A binder for the DUF3024 domain-containing protein of Xanthomonadaceae faces a mixed chemical problem. The site combines an acidic loop, a patch of largely nonpolar strands and a polar rim. Charged groups pay heavily for leaving water unless they find partners, while nonpolar groups contribute most when their shapes match. An antibody Fv must meet both demands with neighbouring loops.

Target sequence: MTNFMRNLIHRFRNVVRPRFRIIEVEDDFPEMMESRALYVLSEDGDTWAAAMVCPCGCRTVLHLNLIADQRPCWYLNRQGGGSLTPSVWRRDNCGAHFWFRGGRVYWTPDQPHTLMRDLRLWRG

Starting Fv sequence: VH: EVQLVESGGGLVQPGGSLRLSCEASEITPGPYKYNWVRQAPGKGLEWVSIITYKGRTNYADSVKGRFTISRDNSKNTMYLQMNSLRAEDTAVYYCARADFFDKIEFWGQGTLVTVSS VL: QSVLTQPPSVSAAPGQKVTISCSGSSSNIGLGYVSWYQQLPGTAPKLLIYDDSNRPSGIPDRFSGSKSGTSATLGITGLQTGDEADYYCGTTEVSKRTTVFGGGTKLTVL

In silico complex, binder last:
């Protein structure tokens, strides 16, 4: 396999499923958020909240509660680039429905998925 | 469900001071923010101040330098110290709790502050 | 003057639909999330809508919210006499990190 072909494979994967960074915050999420970041608020080992720009391109900031006795609630596992359980679903807005696994967005089978949506996330 | 109870309202002369308290009915872990929102008689809602879990504060321009918000997390209580009171500060003052994302869901019953000479 | 502009009053008959508008700017409604509050006579405000379109538990689906650009709309269908109240929009003024409200709209159910 040539280096040229290997580079094309890496570029295609990064266009289709760009990798997110986990950014730890102490008191507030930033006013202007990056499109390929998961911001996590925690205090002394207690994880309270996460936020991310919606990967569908609607520019909405998704609010993800991580406090276990409040609903809806997500669990964040920071290993392997980060994962959220369960899936994220914005039923009554843009309709985005995805898993966050390995620091990447995986659209569910019922979610419209287009190259344009992936390209917007890549340009982010 | 949390309940918020304001106290400390009353009649005060212009230039006077008053301290409002807001006590939450339960100690709930998490980064909740407390707001003061006021409503002059027959008028709309006016945001006054916020204090975050870590104690960062902000104020409406109309009260900056005269009002100070504070909180005691060990007592689950928030305070508004109001100095140099003016007639236009006359209002019902509501304490309101928001989650970290500024969802202001829980409101107290309000306490009346009347500033009159 | 309120930072956010609402009509001072609206009215409609029981069973009808009404909408209440809220106009702001790019630095508040454009960038922030819009909430709507109901205030029944003699009571504290009650959250009806948060994050532009979400309903808290206990709020019936005949209340709806939407946002387009720098304007937001509260919709109420199946009007009941108990809906007669003042309605406020609110959002964050992102440039100042403050909360701002509209001037309020009195809904009369005739």
């Amino acid at each position: 396999m040539t280096n040229f072909m290997r580079n094309l494979i890496h570029r295609f994967r990064n266009v289709v499923r760009p990798r997110f960074r986990i950014i730890e915050v102490e008191d507030d999420f930033p006013e202007m958020m990056e499109s390929r970041a998961l911001y996590v608020l925690s205090e002394d080992g207690d994880t309270w909240a996460a936020a991310m720009v919606c990967p569908c391109g609607c520019r909405t900031v998704l609010h993800l509660n991580l406090i276990a006795d409040q609903r809806p609630c997500w669990y964040l596992n920071r290993q392997g680039g980060g994962s959220l359980t369960p899936s994220v679903w914005r039923r009554d807005n843009c309709g985005a429905h995805f898993w966050f696994r390995g620091g990447r967005v995986y659209w569910t089978p019922d979610q419209p998925h287009t190259l344009m949506r992936d390209l917007r996330l890549w340009r982010g | 469900e949390v309940q918020l109870v304001e106290s400390g309202g009353g009649l005060v002369q212009p230039g006077g001071s008053l301290r409002l308290s807001c006590e939450a009915s339960e100690i709930t872990p998490g980064p909740y923010k407390y707001n003061w929102v006021r409503q002059a008689p027959g008028k709309g809602l006016e945001w006054v101040s916020i204090i975050t879990y870590k104690g960062r504060t902000n104020y409406a321009d109309s009260v900056k330098g005269r009002f100070t918000i504070s909180r005691d997390n060990s007592k689950n209580t928030m305070y508004l110290q109001m100095n140099s009171l003016r007639a236009e500060d006359t209002a019902v003052y509501y304490c309101a709790r928001a989650d970290f994302f500024d969802k202001i869901e829980f409101w107290g019953q309000g306490t009346l502050v009347t500033v009159s000479s | 003057q309120s930072v956010l502009t609402q009509p001072p009053s609206v009215s409609a008959a029981p069973g009808q639909k009404v909408t209440i508008s809220c106009s702001g700017s790019s630095s508040n409604i454009g960038l922030g999330y819009v909430s709507w509050y109901q205030q029944l006579p003699g009571t504290a405000p009650k959250l009806l809508i948060y994050d532009d379109s979400n309903r808290p538990s206990g709020i019936p689906d005949r209340f709806s919210g939407s946002k387009s650009g720098t304007s937001a709309t509260l919709g109420i269908t199946g009007l009941q006499t108990g809906d007669e109240a003042d309605y406020y929009c609110g959002t964050t003024e992102v440039s100042k990190r403050t909360t701002v409200f509209g001037g309020g709209t009195k809904l009369t159910v005739l």

Residues are numbered sequentially along each chain. HC and LC mark the binder's heavy and light chains, and residues without either label belong to the target. All structures and binding outcomes here are predictions, with no experimental measurement behind them. Each design mutates the running best, initially the starting Fv, and is compared with it.

## Design 1: HC Lys54Asn

The HC Lys54Asn variant is predicted to bind far less tightly than the running best. In CDR-H2, the lysine lies against Asp27 and forms a salt bridge with Glu43. Asparagine is shorter and neutral, so it cannot supply that ion pair. The variant has no reliable modelled placement on the target, which leaves its new contacts unknown.

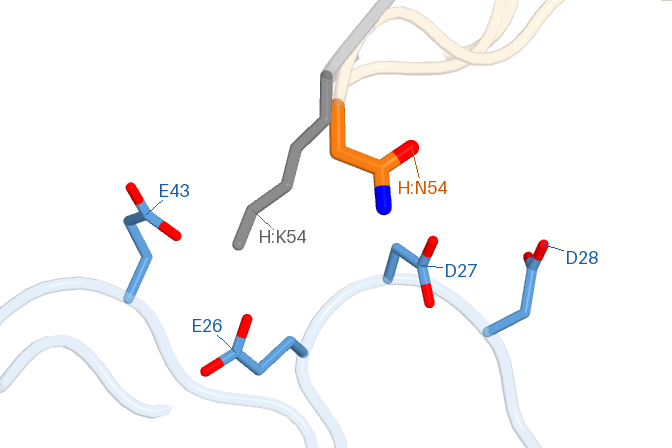
HC Lys54Asn overlaid on the earlier pose near Glu26, Asp27, Asp28 and Glu43, with the old side chain gray, the new one orange and target residues blue. Dashes in these pictures mark polar contacts in a single prediction; a bond that most other predictions lack is treated as absent in the text.

## Design 2: HC Pro31Tyr

HC Pro31Tyr is a large predicted loss for binding. This CDR-H1 proline rests on Leu41 and Trp48, offering a compact nonpolar surface while restricting its own backbone. Tyrosine adds bulk and releases that restraint. Either change could be responsible, since the variant's position on the target is unresolved.

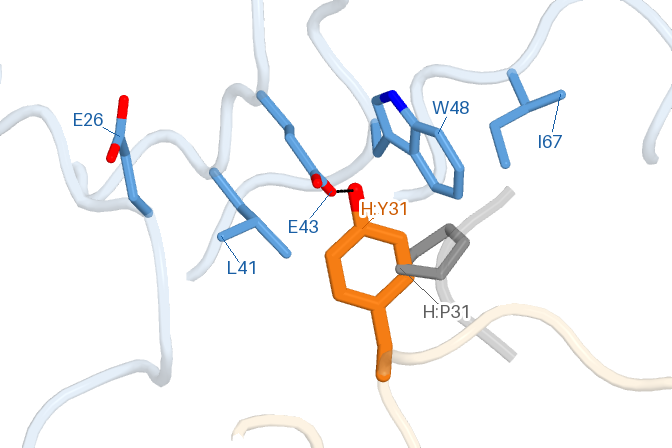
HC Pro31Tyr with Leu41, Glu43, Trp48 and Ile67.

## Design 3: HC Lys54Phe

Introducing HC Lys54Phe is expected to lower binding sharply. Phenylalanine could in principle replace the lysine's packing against Asp27, but it has no charge to offer Glu43. No dependable complex emerges, suggesting that a nonpolar ring is a poor partner for these carboxylates.

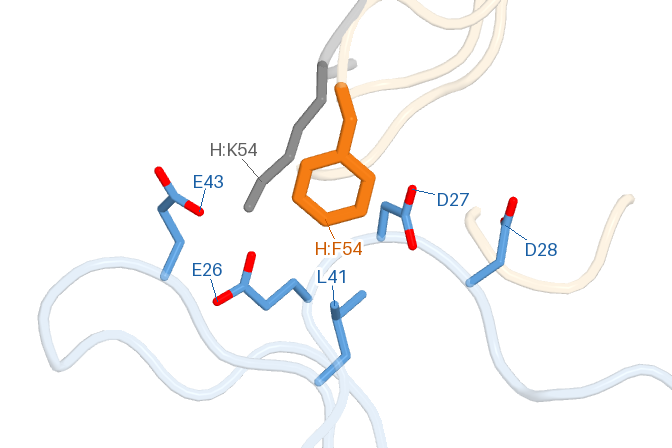
HC Lys54Phe overlaid on the earlier pose beside Glu26, Asp27, Asp28 and Glu43.

## Design 4: HC Lys33Asn

Bearing HC Lys33Asn, the binder is predicted to bind much less strongly. This CDR-H1 lysine only grazes Asp28, and the asparagine variant cannot be placed with confidence. So light a contact hardly explains the result. Electrostatic attraction acts beyond direct contact, however, and removing a positive charge near the acidic loop may be the cost.

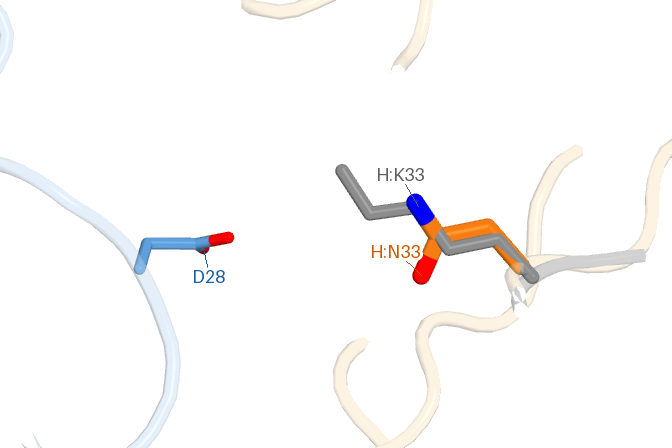
HC Lys33Asn overlaid on the earlier pose next to Asp28.

## Design 5: HC Lys54Pro

For predicted binding, HC Lys54Pro is strongly detrimental. Proline has neither the reach nor the charge to pair with Glu43, and the binding geometry becomes uncertain. Its ring might also distort CDR-H2, although the lost charge would be a simpler explanation, shared with asparagine and phenylalanine.

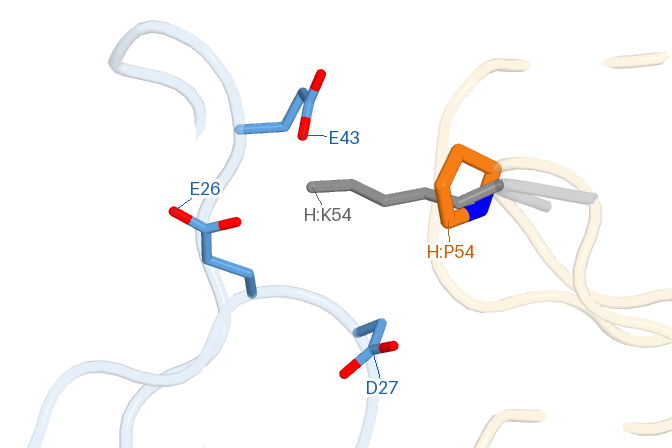
HC Lys54Pro overlaid on the earlier pose with Glu26, Asp27 and Glu43.

## Design 6: HC Lys54Leu

Introduce HC Lys54Leu and the prediction is a steep decline in binding. Leucine keeps an aliphatic character like that of the lysine stem against Asp27, but lacks the terminal ammonium group. No convincing pose results, so hydrocarbon alone appears insufficient here.

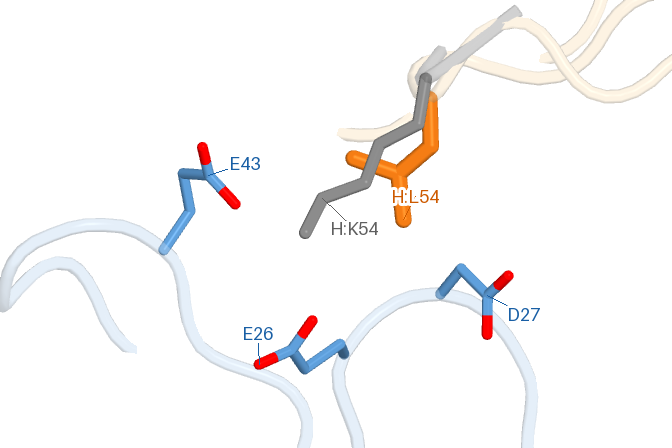
HC Lys54Leu overlaid on the earlier pose with Glu26, Asp27 and Glu43.

## Design 7: HC Lys54Gly

The HC Lys54Gly variant is computed to bind far less tightly than the running best. Glycine removes the side chain that meets Asp27 and Glu43, and the complex is again poorly defined. Because glycine adds no bulk, crowding cannot be the common explanation for the losses at this position.

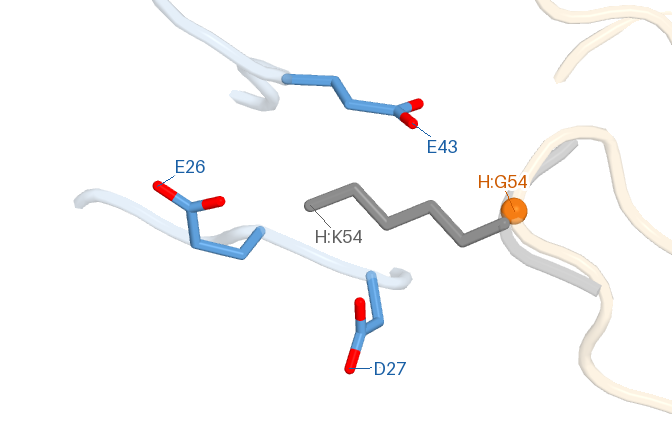
HC Lys54Gly near Glu26, Asp27 and Glu43.

## Design 8: HC Phe101Tyr

HC Phe101Tyr is a major loss for predicted binding. This CDR-H3 ring nestles among Phe29, Ala49, Ala50 and His63. Tyrosine adds only a hydroxyl, yet the variant has no trustworthy pose. The largely nonpolar pocket plausibly lacks the room or the hydrogen-bond partner that a buried hydroxyl needs.

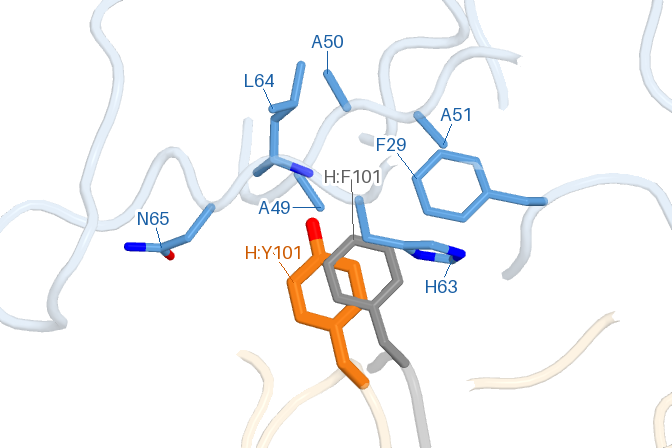
HC Phe101Tyr among Phe29, Ala49, Ala50, Ala51, His63, Leu64 and Asn65.

## Design 9: HC Phe101Val

Introducing HC Phe101Val is predicted to lower binding greatly. Valine is nonpolar but probably too short to span the space between Phe29, the alanines and His63, and its contacts cannot be established. Together with the tyrosine result, this suggests a pocket that selects for shape as well as hydrophobicity.

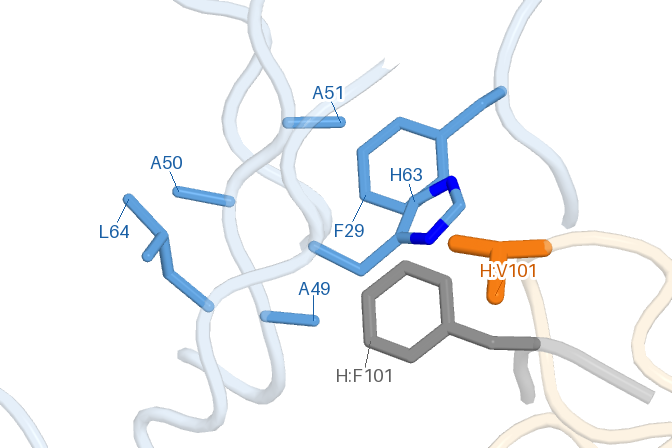
HC Phe101Val with Phe29, Ala49, Ala50, Ala51, His63 and Leu64.

## Design 10: LC Asp51Tyr

Bearing LC Asp51Tyr, the binder is expected to bind less strongly. The CDR-L2 aspartate makes only marginal contact with His63 and Asn93, and the tyrosine variant finds no clear placement. Those contacts say little about the cause, though a large neutral ring may fit poorly where a small carboxylate sits.

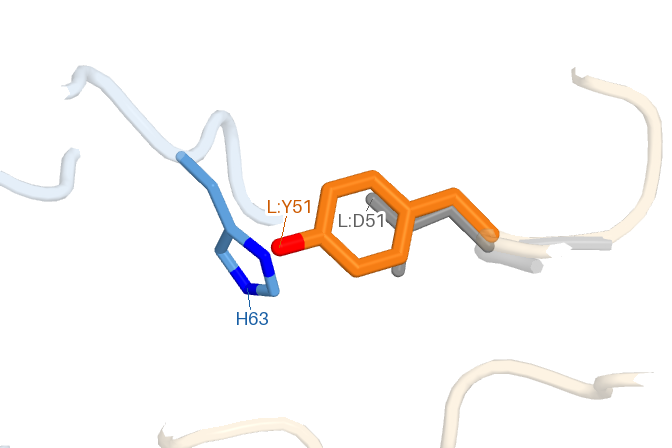
LC Asp51Tyr overlaid on the earlier pose beside His63.

## Design 11: HC Pro31Leu

For binding to the target, HC Pro31Leu is predicted to be highly detrimental. Leucine would seem chemically suited to proline's neighbours, Leu41 and Trp48, but it gives no dependable complex. Like tyrosine, it is larger and frees the backbone, so proline's compactness or rigidity probably matters.

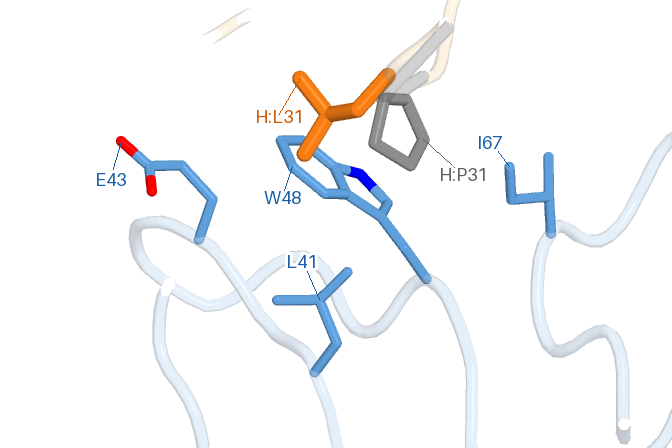
HC Pro31Leu overlaid on the earlier pose with Leu41, Glu43, Trp48 and Ile67.

## Design 12: HC Lys54Tyr

Introduce HC Lys54Tyr and the computed result is a large decline in binding. A phenolic hydroxyl can donate a hydrogen bond to a carboxylate, but cannot reproduce the salt bridge to Glu43. The pose is uncertain here too. The replacements tried differ widely in size and polarity, and their shared lack of positive charge is the likeliest explanation.

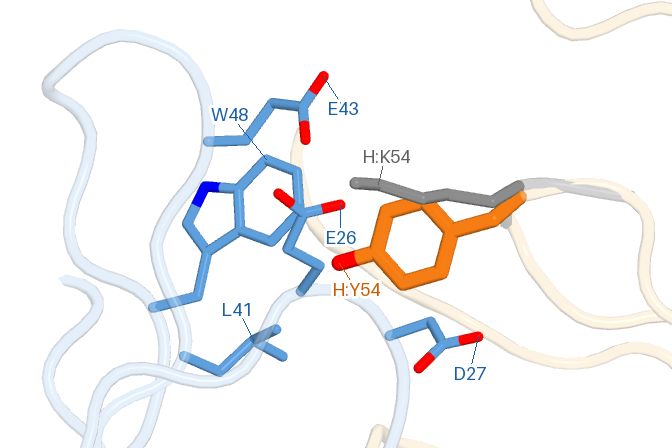
HC Lys54Tyr overlaid on the earlier pose near Glu26, Asp27, Leu41, Glu43 and Trp48.

## Design 13: HC Tyr32Trp

The HC Tyr32Trp variant is predicted to bind about as tightly as the running best. The CDR-H1 tyrosine hydrogen-bonds to Gln70, whereas tryptophan merely brushes it. HC Pro31 also loses its packing on Leu41. Neither contact appears essential, perhaps because water readily substitutes for hydrogen bonds at a rim. The starting Fv remains the running best.

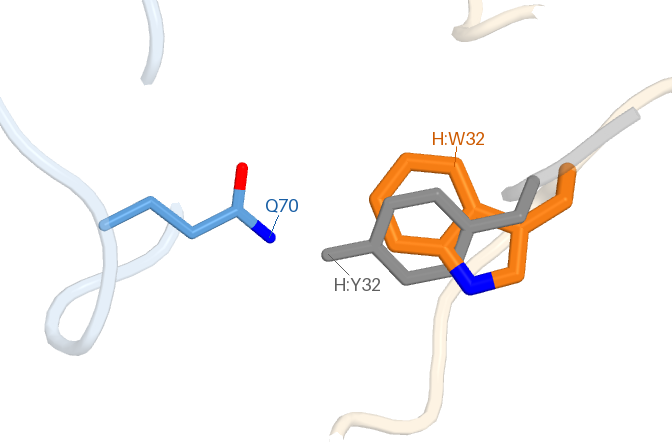
HC Tyr32Trp beside Gln70.

## Design 14: LC Asp51Arg

LC Asp51Arg is a severe predicted loss for binding. A long cation replaces the short anion at the edge of His63 and Asn93, and the variant cannot be reliably positioned. Both tyrosine and arginine add bulk and remove negative charge. Repulsion from nearby Arg90 might explain why arginine fares worse.

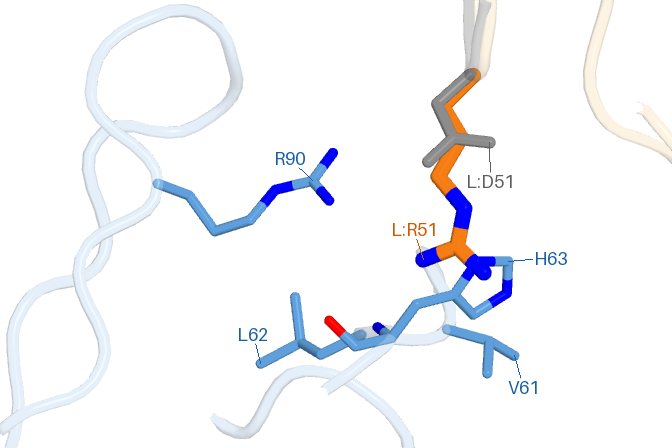
LC Asp51Arg overlaid on the earlier pose with Val61, Leu62, His63 and Arg90.

## Design 15: LC Asn54Tyr

Introducing LC Asn54Tyr is predicted to raise binding substantially. This CDR-L2 asparagine scarcely reaches Asn93, whereas tyrosine packs against Pro72. Aromatic faces pair well with proline rings, so the mutation plausibly adds an anchor at the rim.

The interface also adjusts elsewhere. The HC Tyr53 backbone hydrogen-bonds to Asp27, LC Leu31 settles against Arg59, and LC Tyr33 gains a hydrogen bond to the His63 backbone. Meanwhile, LC Tyr33 loses its packing on Val61, and HC Tyr32 its hydrogen bond to Gln70. The benefit may therefore extend beyond the new ring. This design becomes the running best.

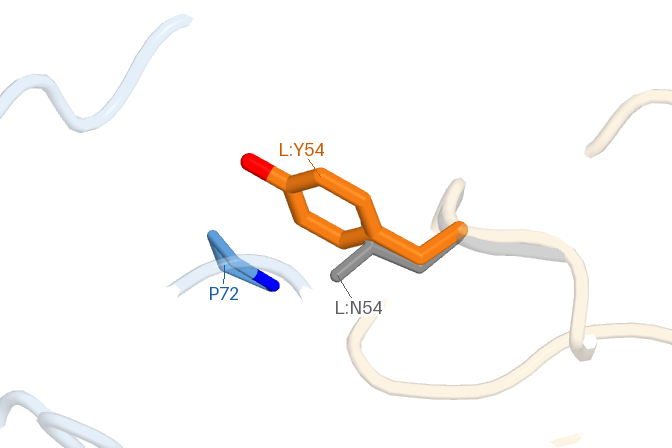
LC Asn54Tyr beside Pro72, with the old binder overlaid on the new pose.

## Design 16: LC Leu31Asn

Bearing LC Leu31Asn in addition to LC Asn54Tyr, the binder is predicted to bind less strongly. The CDR-L1 leucine lies against Arg59 and Thr60, both of which offer nonpolar surface despite their polar groups. Asparagine keeps no lasting contact with the target, which probably accounts for the decline. The HC Lys54 salt bridge to Glu43, absent from the running best, reappears but does not compensate. The leucine is retained.

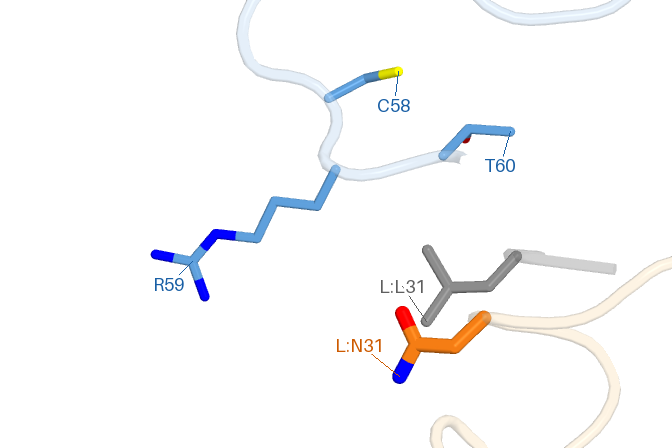
LC Leu31Asn with Cys58, Arg59 and Thr60.

## Design 17: LC Ser95Gly

For binding to the target, LC Ser95Gly is predicted to be beneficial. The CDR-L3 serine has no persistent target contact, and glycine comes just within reach of Phe29, Pro30 and Glu31. Elsewhere, HC Lys33 packs on Asp28 and HC Lys54 regains its salt bridge with Glu43. On the debit side, LC Arg97 stops packing on Glu31, and HC Asp102 approaches the like-charged Asp28.

Glycine's own contacts seem too slight to explain the gain. Its small size and backbone freedom may instead let the binder seat more closely against the acidic loop. The mutation is carried forward.

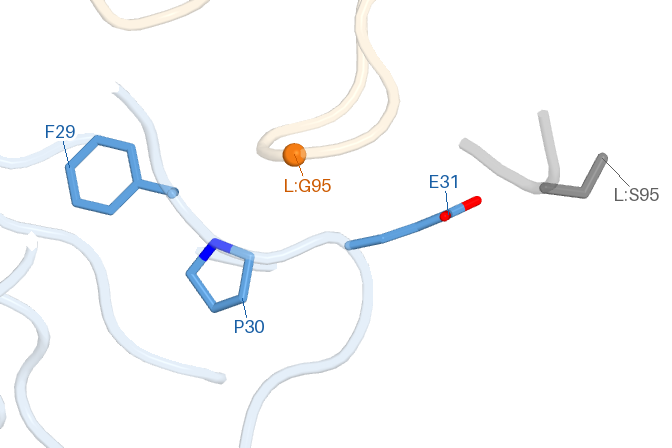
LC Ser95Gly near Phe29, Pro30 and Glu31, with the old binder overlaid on the new pose.

## What the target asks of a binder

The best design overall combines LC Asn54Tyr and LC Ser95Gly. It is predicted to bind far better than the starting Fv, with a confidently modelled interface.

Final Fv sequence: VH: EVQLVESGGGLVQPGGSLRLSCEASEITPGPYKYNWVRQAPGKGLEWVSIITYKGRTNYADSVKGRFTISRDNSKNTMYLQMNSLRAEDTAVYYCARADFFDKIEFWGQGTLVTVSS VL: QSVLTQPPSVSAAPGQKVTISCSGSSSNIGLGYVSWYQQLPGTAPKLLIYDDSYRPSGIPDRFSGSKSGTSATLGITGLQTGDEADYYCGTTEVGKRTTVFGGGTKLTVL

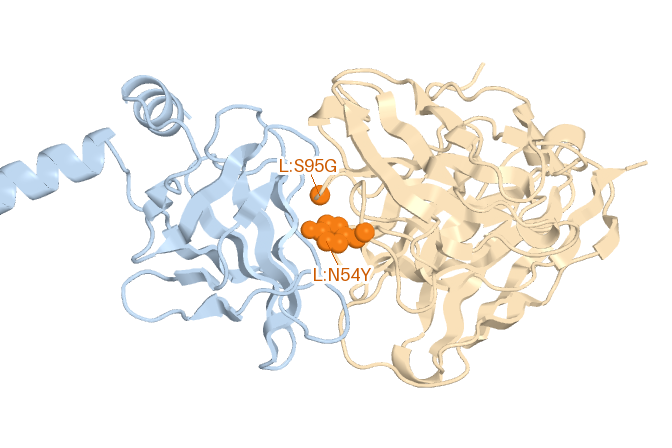
The final complex, with the target pale blue, the binder pale orange and side chains that differ from the start shown as orange spheres.

At the acidic surface, the predictions favor long, positively charged side chains. In the final model, HC Lys54 pairs with Glu26 and Glu43, while HC Lys33 and LC Arg97 pair with Asp28. Every neutral replacement tried for those lysines is strongly disfavored; the arginine is untested.

On the nonpolar patch, they favor a close fit: compact HC Pro31 against Leu41 and Trp48, and an unsubstituted ring at HC Phe101 among Phe29, Ala49 and His63. HC Phe100, also untested, covers Leu41, Trp48, Ala49 and Ile67.

Around the rim, they favor aromatic LC Tyr54 on Pro72, aliphatic LC Leu31 on Arg59, and glycine at LC position 95. Small, acidic LC Asp51 hydrogen-bonds to His63 in the final model, while HC position 32 tolerates either tyrosine or tryptophan.

The changes to avoid, on these predictions, are removing positive charge opposite the carboxylates, adding bulk at HC Pro31 or LC Asp51, shrinking or hydroxylating HC Phe101, and trading LC Leu31 for a short polar side chain.